The starting design was a 65-residue minibinder with two helices, set against a putative polyhydroxyalkanoate system protein from Chitinivorax. The structures and binding changes described here all came from computational prediction, not from experiment.

Target sequence: MAHISIERQHQLPLEKARQLVQQAAEQLKKDVGLDYRWSGDALHFDRPGVSGQFQVNDKHVKVDVKLGLLLSGLKGKIEQELAQYLDQYLK

Starting binder: DEEEEEEAFERFLRSVVEEFLRFGDNDEEELEEAIEALRILFKIFFTFLKRILEESKEEKKKKKN

Modelled complex:
Amino acid sequence: MAHISIERQHQLPLEKARQLVQQAAEQLKKDVGLDYRWSGDALHFDRPGVSGQFQVNDKHVKVDVKLGLLLSGLKGKIEQELAQYLDQYLK
Amino acid sequence: DEEEEEEAFERFLRSVVEEFLRFGDNDEEELEEAIEALRILFKIFFTFLKRILEESKEEKKKKKN
């Protein structure tokens, strides 16, 4: 099964990074109905059609999203475009 | 900024949909399903990563001083 993975370094204390992940999960629940739960250092999320997890430690954040069959052939393109977009915010 | 997010989403969507359409044989219902999945996927990555990376960027600037 294909999935999208993006990982970046961060400079935040782990506690702050976890707080921001929680805030993002709350926003996504409001915006698109994303259900979530924590299991250790990973926040697992899903909604109809989309599932994955967000992992955070003291050095990195990583988001993994599972692709359905319709998009699985586009994994590389999707990862490329998302990574390029996110790099704009790191300037 | 909502305007910046929408512009980025439109670029993302256009680029990926062009690739999706290259494979042919997709009907309108499959295209609509793909667009919705891409919208949600973009929102997930944007929301989870933007805030953390922006805050990390500000912390990095402070350490340079």

The binder's second helix lay between the target's strands and helices, pushing Phe45, Phe48, Leu49 and Ile52 into a hydrophobic groove. Its first helix ran alongside, covering the target from Leu70 to Tyr85. Each round changed the working design, meaning the best one up to that point.

Round 1 tried K64N near the binder's C-terminus, where the lysine had no lasting contact with the target. The change gave a predicted affinity that was conserved. The asparagine reached nothing either, which probably explains the result, and Lys64 stayed.

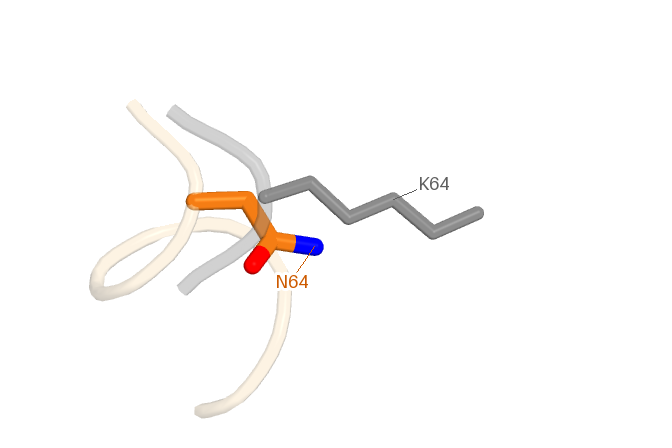
K64N, with the old side chain gray and the new one orange; target residues, blue in close-ups, are too distant to appear here. Here and below, any dashes link polar atoms that lie close in one sampled model; the discussion ignores those that don't recur across predictions.

Round 2 made F45A, removing a ring that sat against target Ile4, Ile6, Val63, Val65 and Leu82. In the model, this appeared to be neutral. The alanine only grazed target Leu82, while binder Leu41 picked up target Ile4 and binder Ile44 picked up target Leu34. Those neighbors may have compensated for the missing ring. The working design kept Phe45.

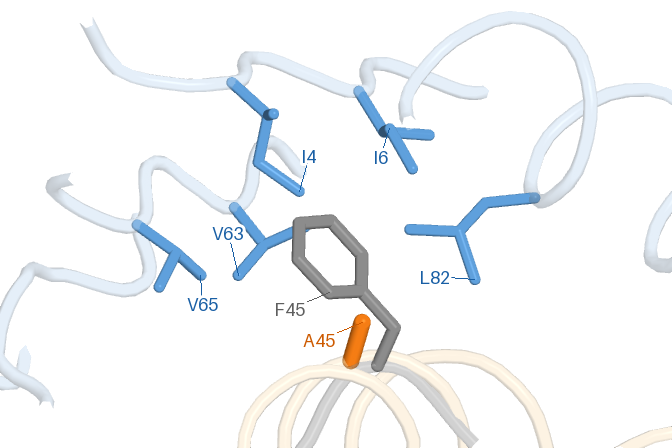
F45A among target Ile4, Ile6, Val63, Val65 and Leu82.

Round 3 brought V16A to the first helix, where the valine rested on target Ile78. Next to the working design, the variant was predicted to bind worse. Alanine lost Ile78 and merely brushed target Leu74, and binder Ser15 no longer lay against target Glu81. Valine's branched side chain probably helped seat this helix, and it was retained.

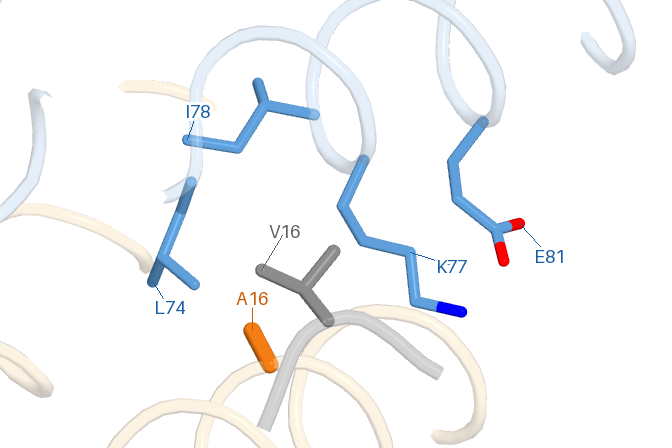
V16A with target Leu74, Lys77, Ile78 and Glu81.

Round 4 tested E5D, shortening a glutamate with no regular partner on the target. The change did not alter the computed affinity. Aspartate kept the charge and only skimmed target Tyr85, presumably too little to matter. It was not carried forward.

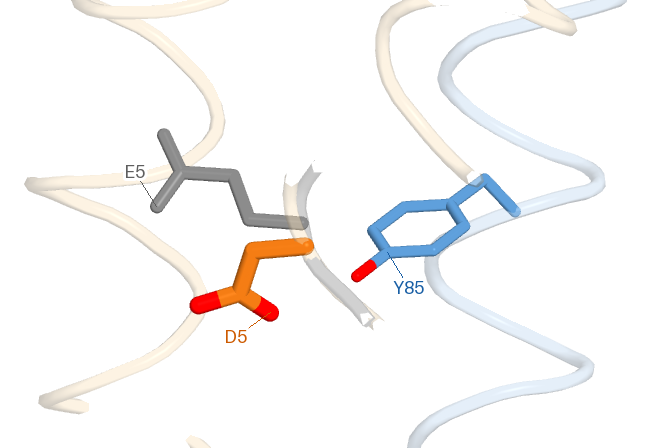
E5D beside target Tyr85.

Round 5 made F46I, replacing a ring that leaned on target Tyr85 and Tyr89. The predicted effect on binding was favorable, and the change entered the working design. Isoleucine kept Tyr85 and traded Tyr89 for target Leu86, while binder Ile44 gained target Leu34. A smaller side chain may have let the binder settle more comfortably against this target helix.

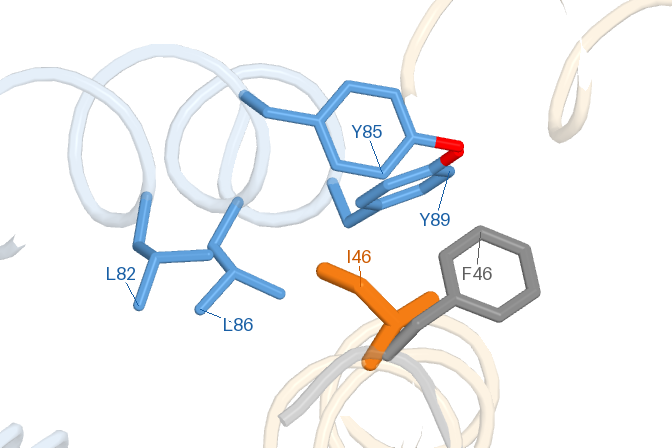
F46I with target Leu82, Tyr85, Leu86 and Tyr89.

Round 6 combined F23Q+E36D+K61A. Binder Phe23 had touched target Leu74, while the other two residues had no stable contacts. Modelled binding afterward was stronger, and all three changes were kept. Binder Gln23 hydrogen-bonded to the backbone of target Gly73, and positions 36 and 61 remained free. A polar amide may suit the edge of that loop, but no change was tested alone, so none can take the credit.

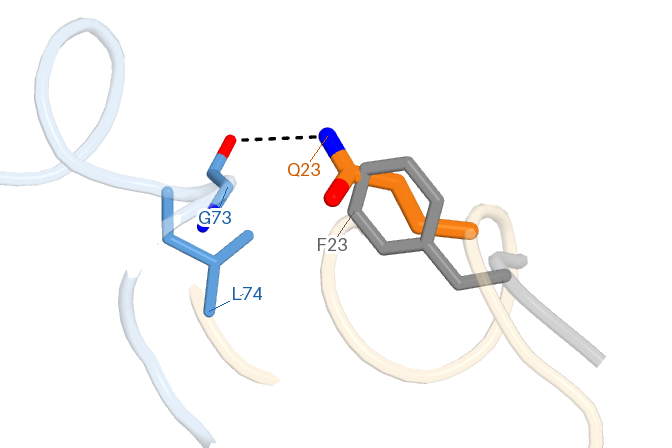
F23Q next to target Gly73 and Leu74.

Round 7 tried F12K+E30I+E55R. Binder Phe12 had covered target Ile78, Glu81 and Leu82, and binder Glu30 had touched target Leu70. Binder Glu55 had lain on target Leu12 and Leu20, with a salt bridge to target Lys16. Together, the changes gave a predicted affinity that was severely compromised, and they were dropped.

The binder shifted, and its Ser15 lost the hydrogen bonds to target Lys77 and Glu81. The new lysine paired with target Glu81, the isoleucine stayed on target Leu70, and the arginine lay on target Leu14 and Leu20 without the salt bridge. Losing the aromatic cover and reversing a charge near target Lys16 were both plausible causes.

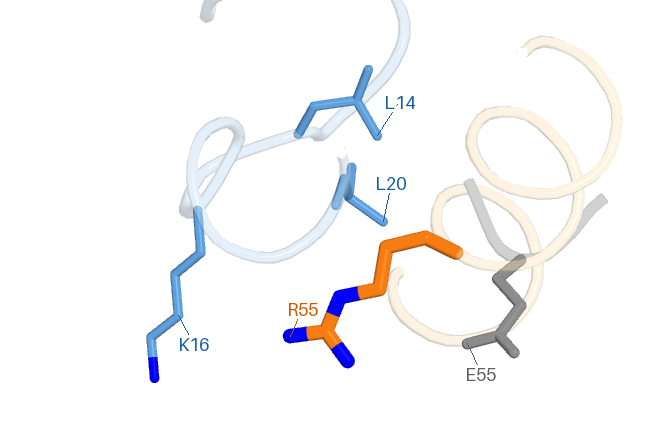
E55R with target Leu14, Lys16 and Leu20, the old binder overlaid on the new pose.

Round 8 made A37F, where the alanine had only just reached target Leu71. In the prediction, this appeared to boost binding, and it joined the working design. The ring settled against target Val50, Leu67 and Leu71. Binder Phe20 also gained target Leu71, and binder Leu41 gained target Ile4 and Val65. The likely explanation is that phenylalanine filled a hydrophobic hollow that alanine had left empty.

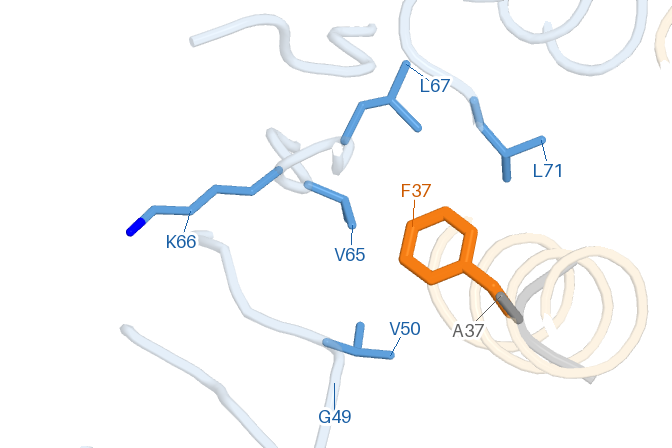
A37F among target Gly49, Val50, Val65, Lys66, Leu67 and Leu71.

Round 9 tested A34L, at an alanine in light contact with target Leu70 and Leu71. The variant was predicted to bind about as well as the working design. Leucine engaged target Leu71 and Leu74, but binder Phe20 and Glu30 lost target Leu70, and binder Leu38 lost target Leu71. The gains and losses seemed to cancel, so Ala34 stayed.

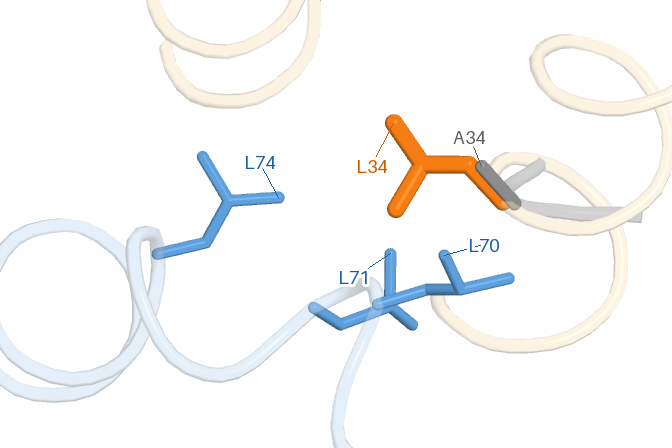
A34L with target Leu70, Leu71 and Leu74.

Round 10 combined F20L+E33G+F45I. Binder Phe20 had spanned target Leu70, Leu71 and Leu74, binder Glu33 had touched target Leu70, and binder Phe45 still occupied the groove. The set decreased the computed affinity and was discarded. The leucine lost target Leu71, the glycine had no lasting contact, and the isoleucine lost target Ile4 and Val65. Since F45A had been tolerated in an earlier background, thinner packing at position 20 or a helix loosened by glycine may have mattered more, though neither was isolated.

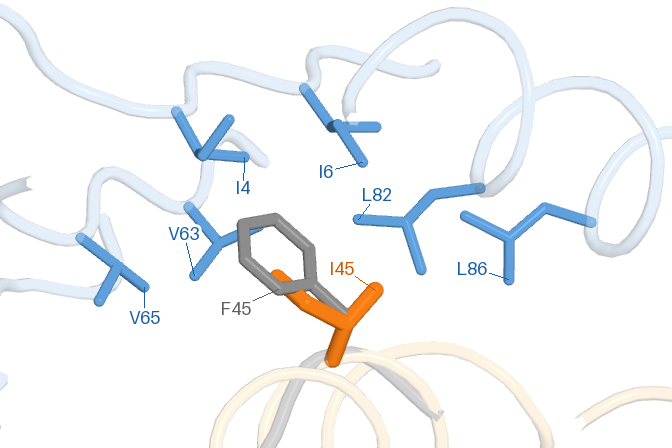
F45I with target Ile4, Ile6, Val63, Val65, Leu82 and Leu86.

Round 11 made R51I. The arginine had rested on target Leu20 and hydrogen-bonded to target Gln23, while sitting near the like charge of target Lys16. The modelled effect was detrimental, so Arg51 remained. Isoleucine touched Leu20 and Gln23 but could not form the hydrogen bond, and binder Leu49 and Ile52 both lost target Phe54. These losses may have outweighed the relief of charge repulsion and binder Ile52's new contacts with target Ala17 and Val21.

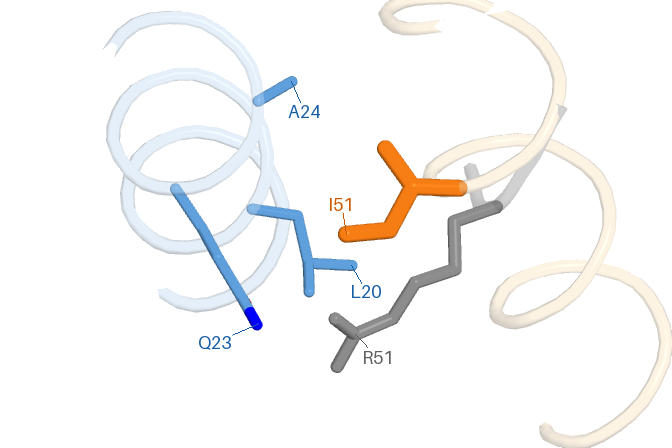
R51I beside target Leu20, Gln23 and Ala24.

Round 12 tried K60F, at a lysine lying against target Gln11. Predicted binding afterward was about the same. The ring also lay against Gln11 and apparently found no hydrophobic surface to exploit. The lysine was kept.

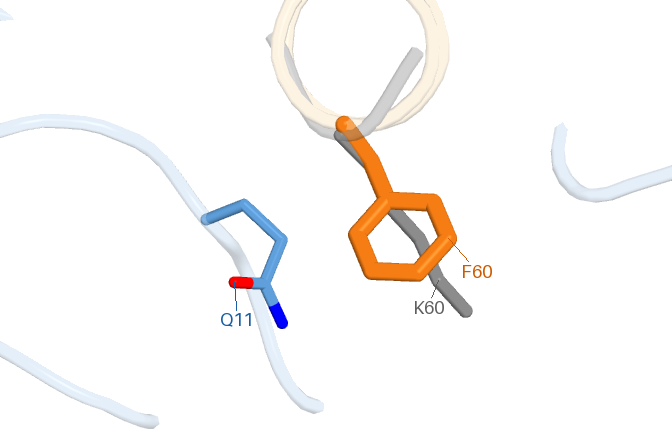
K60F next to target Gln11.

Round 13 tested E6R+R51I+K60F. Binder Glu6 had been clear of the target, while binder Arg51 held target Leu20 and Gln23 and binder Lys60 touched target Gln11. The trio gave an expected affinity that was essentially conserved, and it was not adopted. The new arginine found no partner, the isoleucine sat on Leu20, and the phenylalanine sat on Gln11. Binder Lys50 gained a hydrogen bond to target Tyr85, which might have offset R51I, but the contacts did not clearly explain why its earlier penalty disappeared.

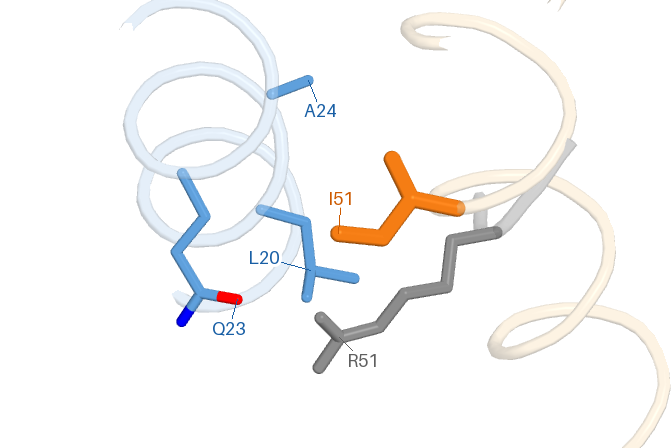
R51I from the combined variant, with target Leu20, Gln23 and Ala24.

Round 14 made I46A, trimming the side chain that met target Tyr85 and Leu86. By the calculation, this appeared to be neutral, and Ile46 stayed. Alanine kept only Tyr85. That suggested the gain from F46I had owed more to removing the bulky ring than to reaching Leu86.

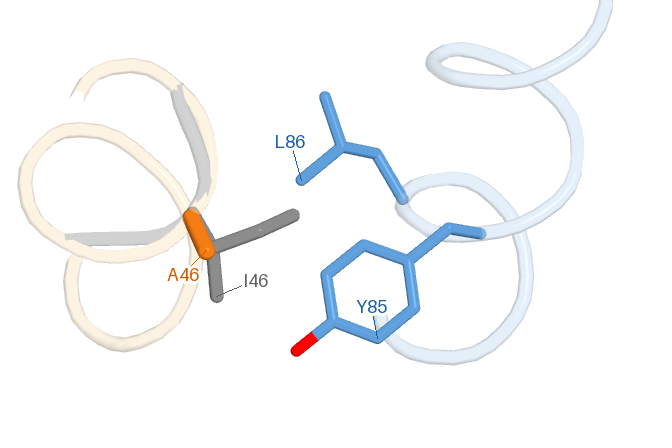
I46A with target Tyr85 and Leu86.

Round 15 combined R51I+E54G+K60F. Binder Glu54 had leaned on target Tyr89, with binder Arg51 still on target Leu20 and Gln23 and binder Lys60 on target Gln11. The variant was predicted to bind worse than the working design and was set aside. The isoleucine touched target Leu20 and Ala24, while positions 54 and 60 lost their hold. Binder Phe48 also lost target Val21 and Leu43. R51I alone could have accounted for the decline, although glycine may also have weakened the helix.

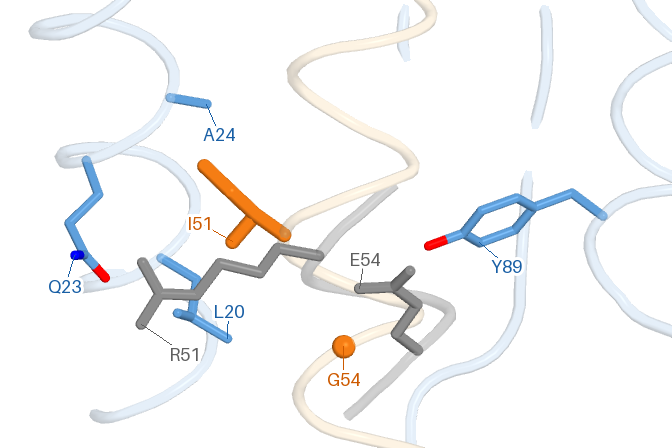
R51I and E54G with target Leu20, Gln23, Ala24 and Tyr89.

Round 16 tried F42I+I52Y+E55H. Binder Phe42 had contacted target Leu82 and Tyr85, binder Ile52 had nestled among target Leu20, Phe54 and Val61, and binder Glu55 had paired with target Lys16. The changes sharply decreased the predicted affinity and were rejected. The model could not place the binder reliably, so there were no new contacts to interpret. Tyrosine may have been too large and polar for the pocket, but the lost ring or the lost negative charge could also have contributed.

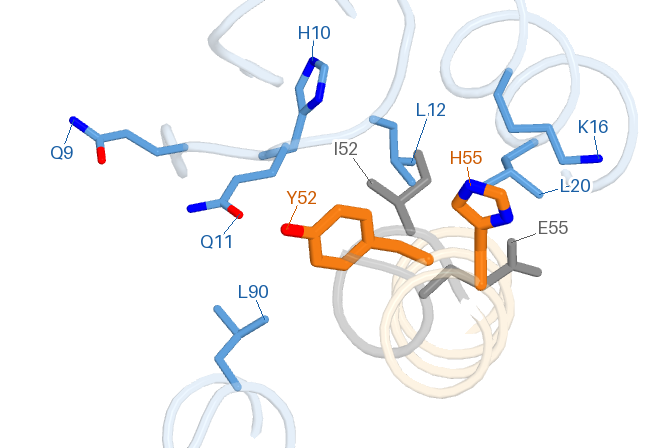
I52Y and E55H with target residues including His10, Leu12, Lys16, Leu20 and Leu90.

Round 17 made E4N, at a glutamate that only grazed target Gln88 and Tyr89. The computed effect was neutral, and Glu4 stayed. Asparagine brushed target Tyr85, binder Arg11 gained a salt bridge to target Glu81, and binder Phe42 lost target Tyr85. The position was probably too peripheral to count for much.

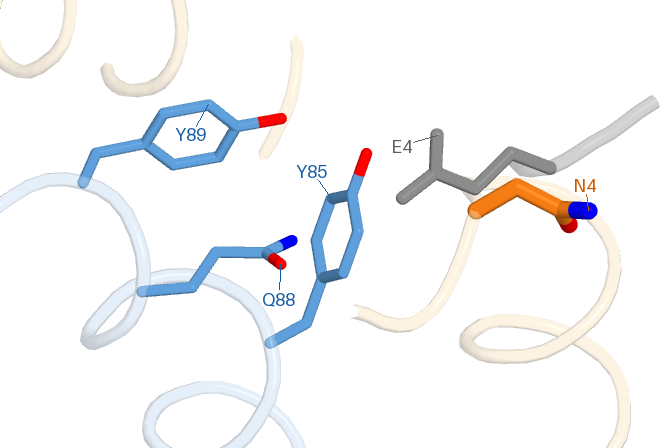
E4N near target Tyr85, Gln88 and Tyr89.

Round 18 tested E33D, where the glutamate lay along target Leu70. Modelled binding was about the same, and the change was not kept. The shorter aspartate scarcely reached Leu70, which suggested that this contact had contributed little.

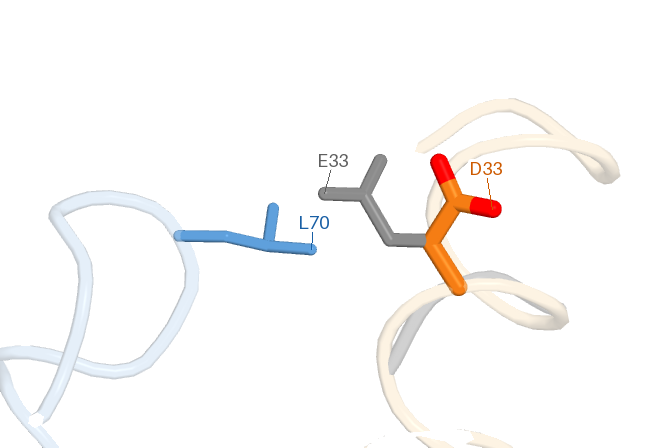
E33D beside target Leu70.

The best design overall was the one from round 8, carrying F23Q+E36D+A37F+F46I+K61A. It was predicted to bind far better than the start, with a confidently modelled interface. In that structure, binder Gln23 rested on target Leu74 without the hydrogen bond to target Gly73, so I would not rely on that bond.

Final binder: DEEEEEEAFERFLRSVVEEFLRQGDNDEEELEEAIDFLRILFKIFITFLKRILEESKEEKAKKKN

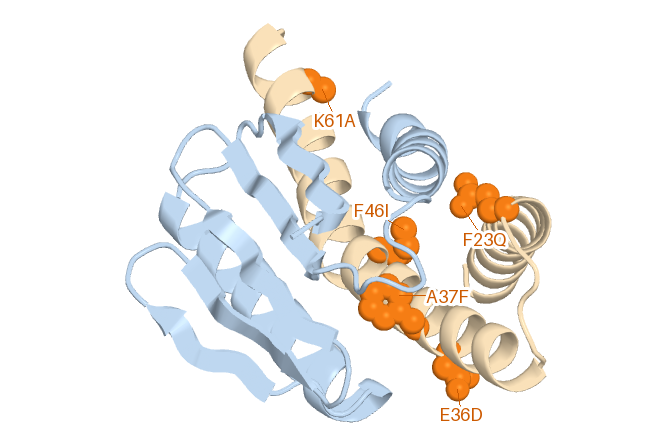
The whole final complex, with the target pale blue, the binder pale orange and the side chains that differ from the start as orange spheres.

For this target, the predictions favored a long helix with a hydrophobic face in the groove, made up of binder Leu41, Ile44, Phe45, Phe48, Leu49, Ile52 and Leu53. Most of those assignments rested on contacts alone, and Phe45 tolerated alanine in the starting design. The clearest preferences were a large hydrophobic ring at binder position 37, facing target Val50, Leu67 and Leu71, and a smaller aliphatic side chain in place of phenylalanine at 46. At position 16, valine against target Ile78 was favored over alanine.

Along the rim, the predictions generally favored keeping binder Arg51 for its hydrogen bond to target Gln23. Combined changes gave less direct support for keeping the binder's rings at 12, 20 and 42, its compact Ile52, and its Glu55 opposite target Lys16. The things to be wary of were a charge replacing the ring at 12, extra bulk at 52, loss of the acid at 55 and glycine within the long helix, each seen only in combinations predicted to bind worse. Binder positions 4, 5, 33, 60 and 64 tolerated the single changes tried but offered no predicted gain.